Scientist: The target is a carrier domain-containing protein from Actinomycetes.

Target sequence: MGTTTDPRSRIAALVSEATGGEVSAVDVLGGGSLMALGVDSLGLLRLVDALELEYGVEVELTAPGQRLDTVDDLVAIVARG

Starting antibody Fv: VH: QVQLQESGPGLVKPSETLSLTCTVSGFSRGFIILHWVRQAPGKGLEWLGVILNIDDAFYNTPFTSRLTISVDTSKNQFSLKLSSVTAADTAVYYCARQFQGTFHHWGQGTLVTVSS VL: EIVLTQSPDFQSVTPKEKVTITCRASQSVDIWFHWYQQKPDQSPKLLIKHTSESASGIPSRFSGSGSGTDFTLTINSLEAEDAATYYCQQSNSVFLTFGQGTKLEIK

Modelled complex:
């Protein structure tokens, strides 16, 4: 049920967990840049793993045309799967 | 299935640049987080580096001045260049895919010998 | 750099015995800790991920435990096919490290 109709809040929690809580889910929900909020490369790797595990999707990190800037970008990636 | 295949010359002279390619197949969309790992004969596994995207690579500290990892998305090719090699760089070189935080998929490895 | 130190480096063991391999991290790696098996002339194979989760297809005789800095791989009833070198690995940093390896031989 955590993958049902409110993925934005769940994904924000996953971002926060990937940083060990150093970036809060509340700040993520504000819609700003994840990197500007302090999500580093380790956090991004853990976030990709968490999204793949929870939603069964592969997150594209090397494609220049795909953005991983904000929580809403992540919601869009999850939604197409 | 994701398939990884390392390729390159098996013999490199000291002071020259070792150049390897990992070809990725069986992956139909998105991209793959790939690492290079090596293993000197009779020795353990040594992590070399990872590329997260075209402009974002991280290298094991001893290699930061000599190692370049790059990706060519048009060919699904993942490359390693190690400059100024010595006999200490003789090893089996693997590419490995990170999935769910671990290395589920490894290439078969390619032996590179550094010798005059 | 997070250094992983395995013990023992080498062990000669009898089939059906319980084997324990330990790995100590120089700083906490939380649960981001994994074990691999490598047989001669083969690529490494994932055994245990995230401290204690078995990888797909791994026999139940393999188990992992530990926390923080001290981790253990256990083989509860060793089989001849388990002769291999075992490596621990941490992913608590983007800069990954492996332990030096533990070689198991069967008597």
């Amino acid at each position: 049920m955590g993958t049902t109709t409110d993925p934005r809040s769940r994904i924000a929690a996953l971002v926060s967990e990937a940083t060990g809580g150093e970036v809060s889910a509340v700040d993520v929900l504000g819609g700003g840049s994840l990197m500007a909020l302090g999500v580093d490369s380790l956090g991004l790797l853990r976030l990709v793993d968490a999204l793949e595990l929870e939603y069964g999707v592969e997150v594209e990190l090397t494609a220049p045309g795909q953005r991983l800037d904000t929580v809403d970008d992540l919601v869009a990636i999850v939604a197409r799967g | 299935q994701v398939q990884l295949q390392e390729s390159g010359p098996g013999l490199v002279k000291p002071s020259e640049t070792l150049s390897l390619t990992c070809t990725v197949s069986g992956f139909s969309r998105g991209f793959i987080i790939l690492h290079w790992v090596r293993q000197a004969p009779g020795k353990g596994l040594e992590w070399l580096g990872v590329i997260l995207n075209i402009d974002d690579a991280f290298y094991n500290t001893p290699f930061t001045s000599r190692l370049t990892i790059s990706v060519d998305t048009s060919k699904n090719q993942f490359s390693l260049k190690l400059s100024s090699v010595t006999a200490a760089d003789t090893a089996v070189y693997y590419c490995a895919r990170q999935f769910q935080g671990t290395f589920h998929h490894w290439g078969q490895g390619t032996l590179v010998t550094v010798s005059s | 750099e997070i250094v992983l130190t395995q013990s023992p480096d080498f062990q000669s063991v009898t089939p059906k015995e319980k084997v324990t391999i330990t790995c100590r991290a120089s700083q906490s790696v939380d649960i981001w800790f994994h074990w691999y098996q490598q047989k001669p002339d083969q690529s490494p194979k994932l055994l245990i991920k995230h401290t204690s989760e078995s990888a797909s297809g791994i026999p139940s005789r393999f188990s992992g435990s530990g926390s923080g800095t001290d981790f253990t791989l256990t083989i509860n009833s060793l089989e001849a096919e388990d002769a291999a070198t075992y490596y621990c690995q941490q992913s608590n940093s983007v800069f990954l490290t492996f332990g030096q390896g533990t070689k198991l031989e069967i008597k």

Colleague: All structures and changes in binding discussed here are predictions, and none is a measurement.

Scientist: Numbering sequentially along each chain, with H: for heavy, L: for light and no prefix for the target, what does L:N92→E in CDR-L3 do?

Colleague: The starting antibody cannot be placed reliably on the target, so the asparagine's contacts are unknown. The candidate is expected to be a stronger binder and becomes the parent for further edits. L:E92 only grazes R46, though their opposite charges may help.

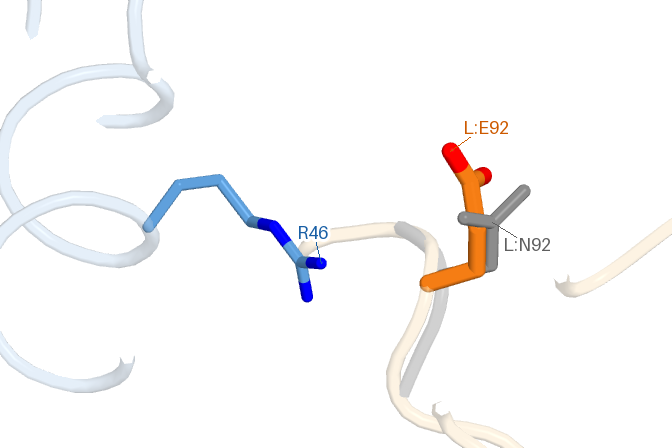
L:N92→E beside R46, with the old side chain gray, the new one orange and the target's residues blue. These views use one predicted model apiece and draw its polar contacts as dashes; only those that persist from model to model count as bonds in the text.

Scientist: What about H:L34→W in CDR-H1?

Colleague: The leucine has no consistent contact with the target. The edit is predicted to strengthen binding and is kept. Tryptophan finds no lasting partner either, but the antibody shifts: H:G30 gains a backbone hydrogen bond with L61, while L:W32 stops resting on R46. The benefit is probably indirect.

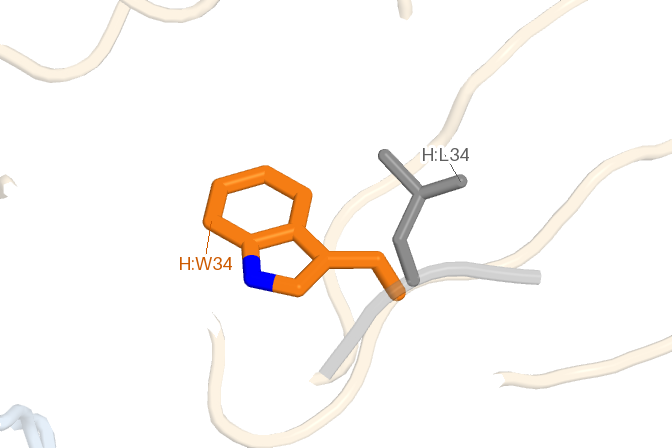
H:L34→W, with no target residue near enough to show.

Scientist: And H:I32→G, in the same loop?

Colleague: The isoleucine lies against V48, V59, E60 and L61. This candidate is expected to be a weaker binder than the parent. Glycine merely brushes V59, and L:W32 loses its packing against D49. Removing the side chain likely leaves a mostly hydrophobic patch uncovered.

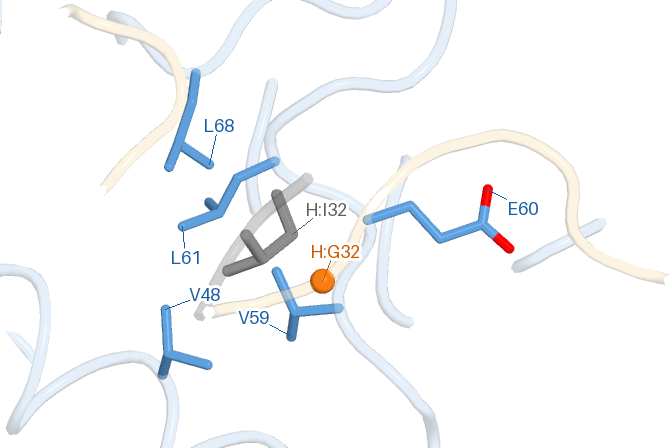
H:I32→G with V48, V59, E60, L61 and L68.

Scientist: How does H:R29→F fare?

Colleague: The arginine skims E60, L61 and T62. Predicted binding is about the same, so the parent stays. Phenylalanine settles against T62, but the backbone bond between H:G30 and L61 disappears, and the two changes may cancel.

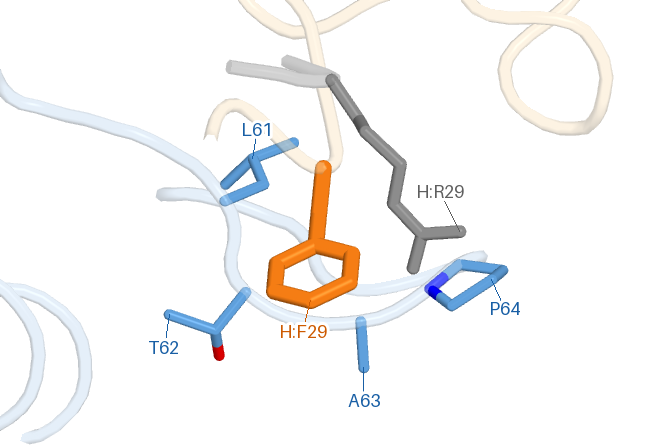
H:R29→F with L61, T62, A63 and P64.

Scientist: In CDR-H3, what happens with H:F99→N?

Colleague: The phenylalanine rests on E52, V57 and E58. The edit is predicted to weaken binding greatly. The antibody no longer has a dependable placement, so no new contacts can be described. The broad ring probably provides support that a small polar group cannot.

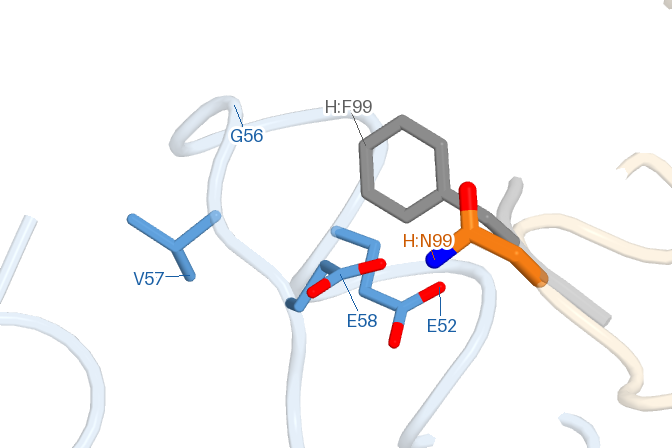
H:F99→N with E52, G56, V57 and E58.

Scientist: What does H:D56→L do in CDR-H2?

Colleague: The aspartate sits against S41 and hydrogen-bonds to it. A weaker binder is expected. Leucine makes only glancing contact with L44, and L:W32 comes off D49. A hydrocarbon side chain seems a poor partner for the S41 hydroxyl.

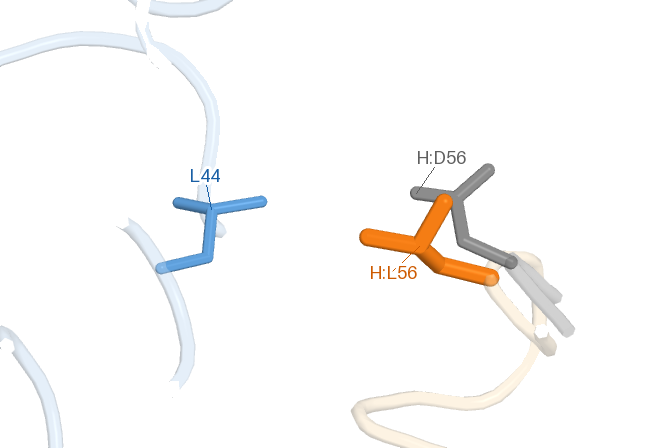
H:D56→L beside L44.

Scientist: And H:H104→S in CDR-H3?

Colleague: The histidine hydrogen-bonds to E58. Binding is predicted to be essentially unchanged, and the edit is not kept. Serine makes no persistent contact, and H:I32 loses its packing against V59. The histidine's bond apparently adds little.

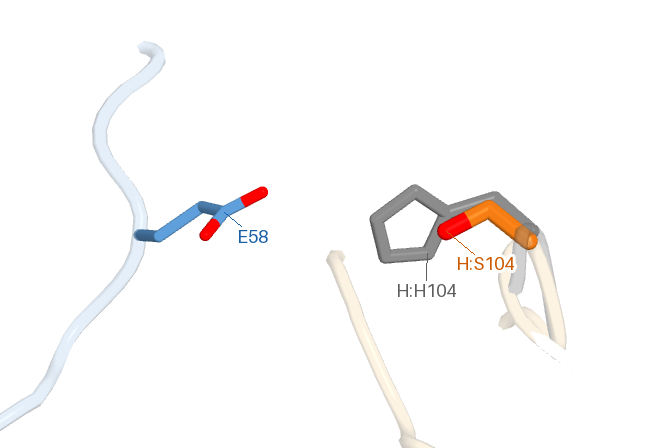
H:H104→S beside E58.

Scientist: Back in CDR-H1, what about H:S28→R?

Colleague: The serine just reaches E60. This edit is predicted to weaken binding. Arginine engages E60 no further despite its opposite charge, while H:G30 and H:I32 lose their hold on L61, and H:L52 its hold on L44. The longer side chain may disturb how the loops sit.

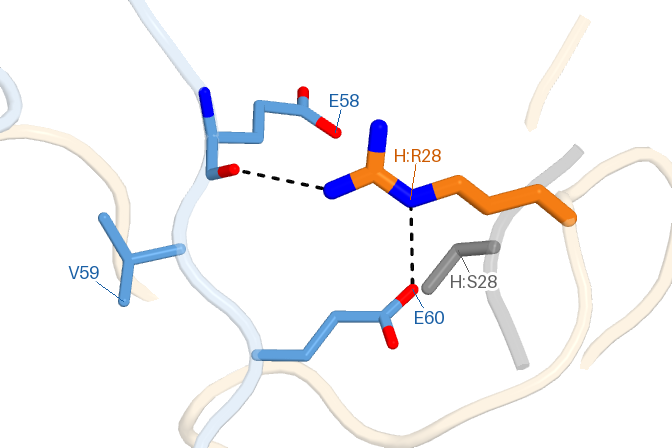
H:S28→R with E58, V59 and E60.

Scientist: How does H:D56→K compare with the parent?

Colleague: It replaces the aspartate that touches and hydrogen-bonds to S41. The candidate is expected to bind about equally well, so aspartate stays. Lysine loses the bond but still lies against S41. That suggests a polar side chain in contact there matters more than the sign of its charge.

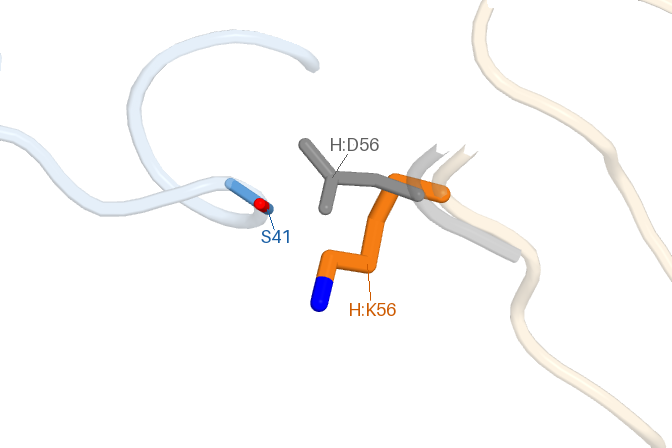
H:D56→K beside S41.

Scientist: What about H:L52→I, also in CDR-H2?

Colleague: The leucine nestles against L44 and L45 on a target helix. The edit is predicted to strengthen binding, giving a new parent. Isoleucine keeps both contacts, and H:N53 now meets L44. H:R29 also comes against R80, although their like charges are close. Branching nearer the backbone may fit this hydrophobic surface better.

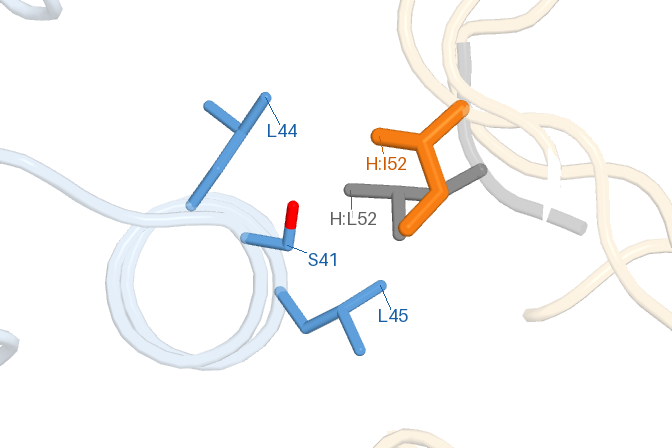
H:L52→I with S41, L44 and L45.

Scientist: What follows from H:F99→R?

Colleague: In this parent the ring lies across E52 and E58. The candidate is expected to be a weaker binder. Arginine forms salt bridges with both glutamates, but H:T73 parts from G65 and H:R29 from R80. Taken with the asparagine result, this suggests that charge pairing only partly replaces the ring's packing.

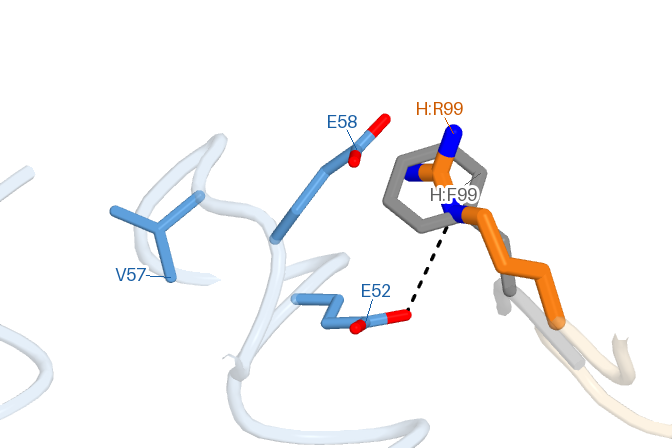
H:F99→R with E52, V57 and E58.

Scientist: And H:I32→K?

Colleague: Here the isoleucine contacts V59, E60, L61 and L68. A much weaker binder is predicted. Lysine touches V59 and hydrogen-bonds to its backbone but gives up the other partners. The antibody shifts, separating H:N53 from L44 and H:R29 from R80. As with glycine, hydrophobic coverage is lost, and placing a charge here probably adds to the cost.

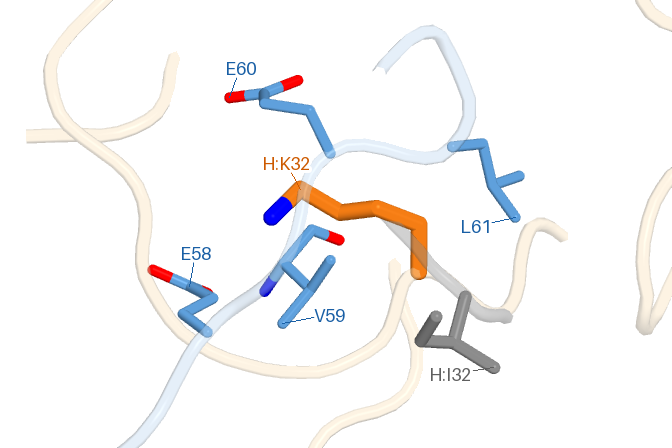
H:I32→K with E58, V59, E60 and L61.

Scientist: What does H:N53→F do in CDR-H2?

Colleague: The asparagine touches L44 and R67 and hydrogen-bonds to the L68 backbone. The edit is predicted to weaken binding. Phenylalanine rests on L44 and L68, but its ring cannot make that bond. H:I52 also loses L44, and H:R29 leaves R80. The ring may be displacing its neighbor as well as removing a polar anchor.

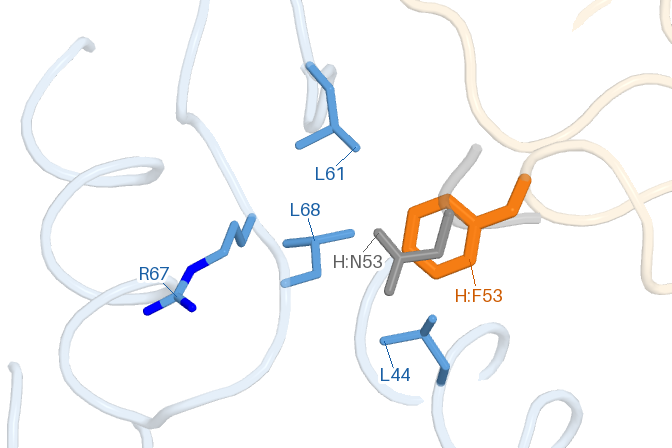
H:N53→F with L44, L61, R67 and L68.

Scientist: How about H:D56→Y?

Colleague: The parent's aspartate hydrogen-bonds to S41. This candidate is expected to be a weaker binder. Tyrosine lies against M35 and L44 instead. H:I32 gains V48, but H:I54 loses L61 and H:R29 moves off R80. Both tyrosine and leucine abandon S41 whereas lysine keeps it, which may explain the pattern.

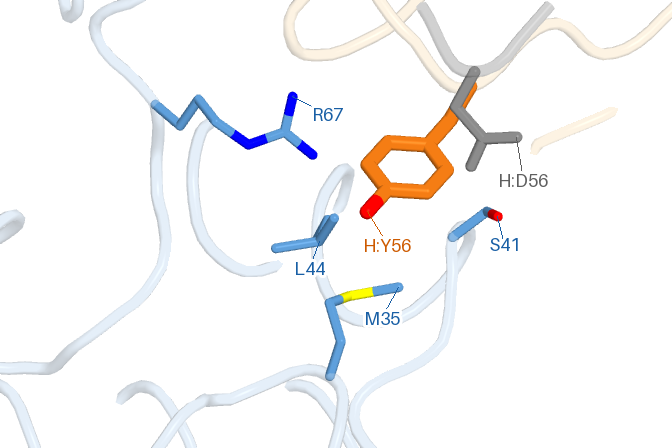
H:D56→Y with M35, S41, L44 and R67.

Scientist: What happens with H:I52→K?

Colleague: The isoleucine covers L44 and L45. The edit is predicted to weaken binding sharply. The antibody adopts a different orientation, with lysine against P64 and hydrogen-bonded to its backbone. The leucine patch likely cannot accommodate a charged group.

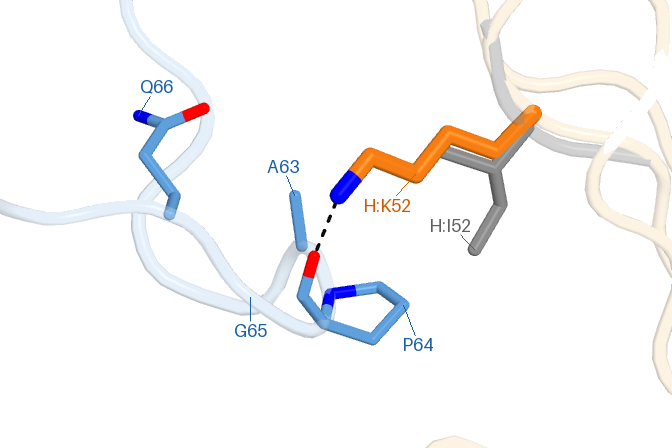
H:I52→K with A63, P64, G65 and Q66.

Scientist: And H:S28→D?

Colleague: The serine has only a faint contact with E60. No real change in binding is expected, and the parent stands. Aspartate has no regular partner, while H:I32 trades E60 and L61 for V48. This peripheral position may tolerate a short side chain more easily than arginine.

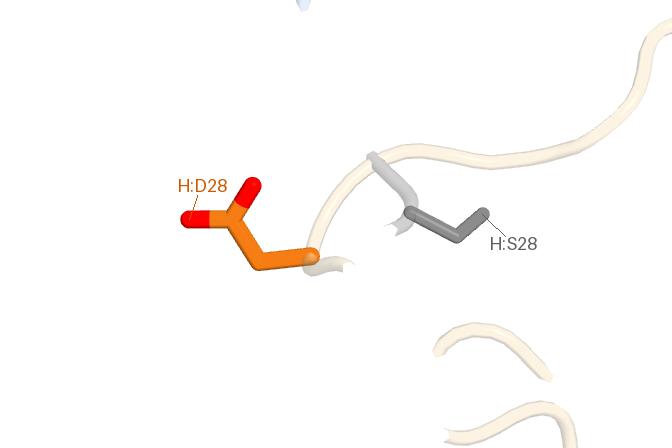
H:S28→D, with no target residue near enough to show.

Scientist: What about H:F58→H in CDR-H2?

Colleague: The phenylalanine leans on S41. The candidate is expected to be a stronger binder and becomes the parent. Histidine preserves that contact and adds a hydrogen bond to S41. The L:S91 backbone also gains a hydrogen bond to R46, while H:I54 loses Q66 and L:W32 loses D49. A polar ring plausibly suits the serine better.

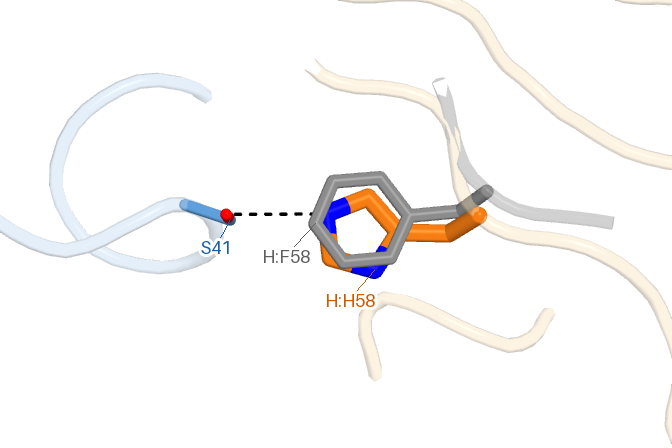
H:F58→H beside S41.

Scientist: Which candidate is best overall?

Colleague: The one carrying L:N92→E/H:L34→W/H:L52→I/H:F58→H. It is expected to be a far stronger binder than the start, and its interface is modelled with confidence.

Its sequence: VH: QVQLQESGPGLVKPSETLSLTCTVSGFSRGFIIWHWVRQAPGKGLEWLGVIINIDDAHYNTPFTSRLTISVDTSKNQFSLKLSSVTAADTAVYYCARQFQGTFHHWGQGTLVTVSS VL: EIVLTQSPDFQSVTPKEKVTITCRASQSVDIWFHWYQQKPDQSPKLLIKHTSESASGIPSRFSGSGSGTDFTLTINSLEAEDAATYYCQQSESVFLTFGQGTKLEIK

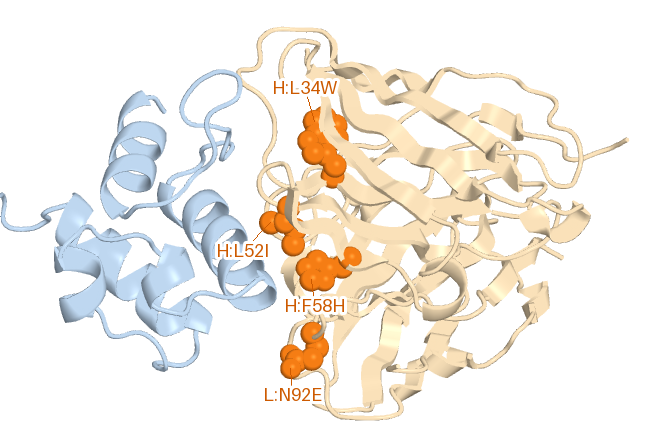
The whole final complex, with the target pale blue, the binder pale orange and side chains that differ from the start as orange spheres.

Scientist: So what does this target want from a binder?

Colleague: The predictions favor hydrophobic side chains at the main packing sites: H:I32 against the loop residues V59, E60, L61 and L68, and H:I52 against the helical L44 and L45. They also favor the aromatic H:F99 over E52 and E58, even when arginine offers salt bridges there.

Around those sites they favor well-placed polar groups, with H:N53 bonding to the L68 backbone and H:D56 and H:H58 meeting S41, although lysine serves about as well at H:56. L:E92 near R46 and H:W34 are also preferred, the tryptophan probably through its effect on how the antibody sits.

They argue against lysine at H:32 or H:52, removing the side chain at H:32, and swapping the H:F99 ring for asparagine or arginine. They also disfavor arginine at H:28, phenylalanine at H:53, and side chains at H:56 that leave S41. In these models a new contact is not enough by itself, and has to be weighed against the packing and hydrogen bonds it displaces.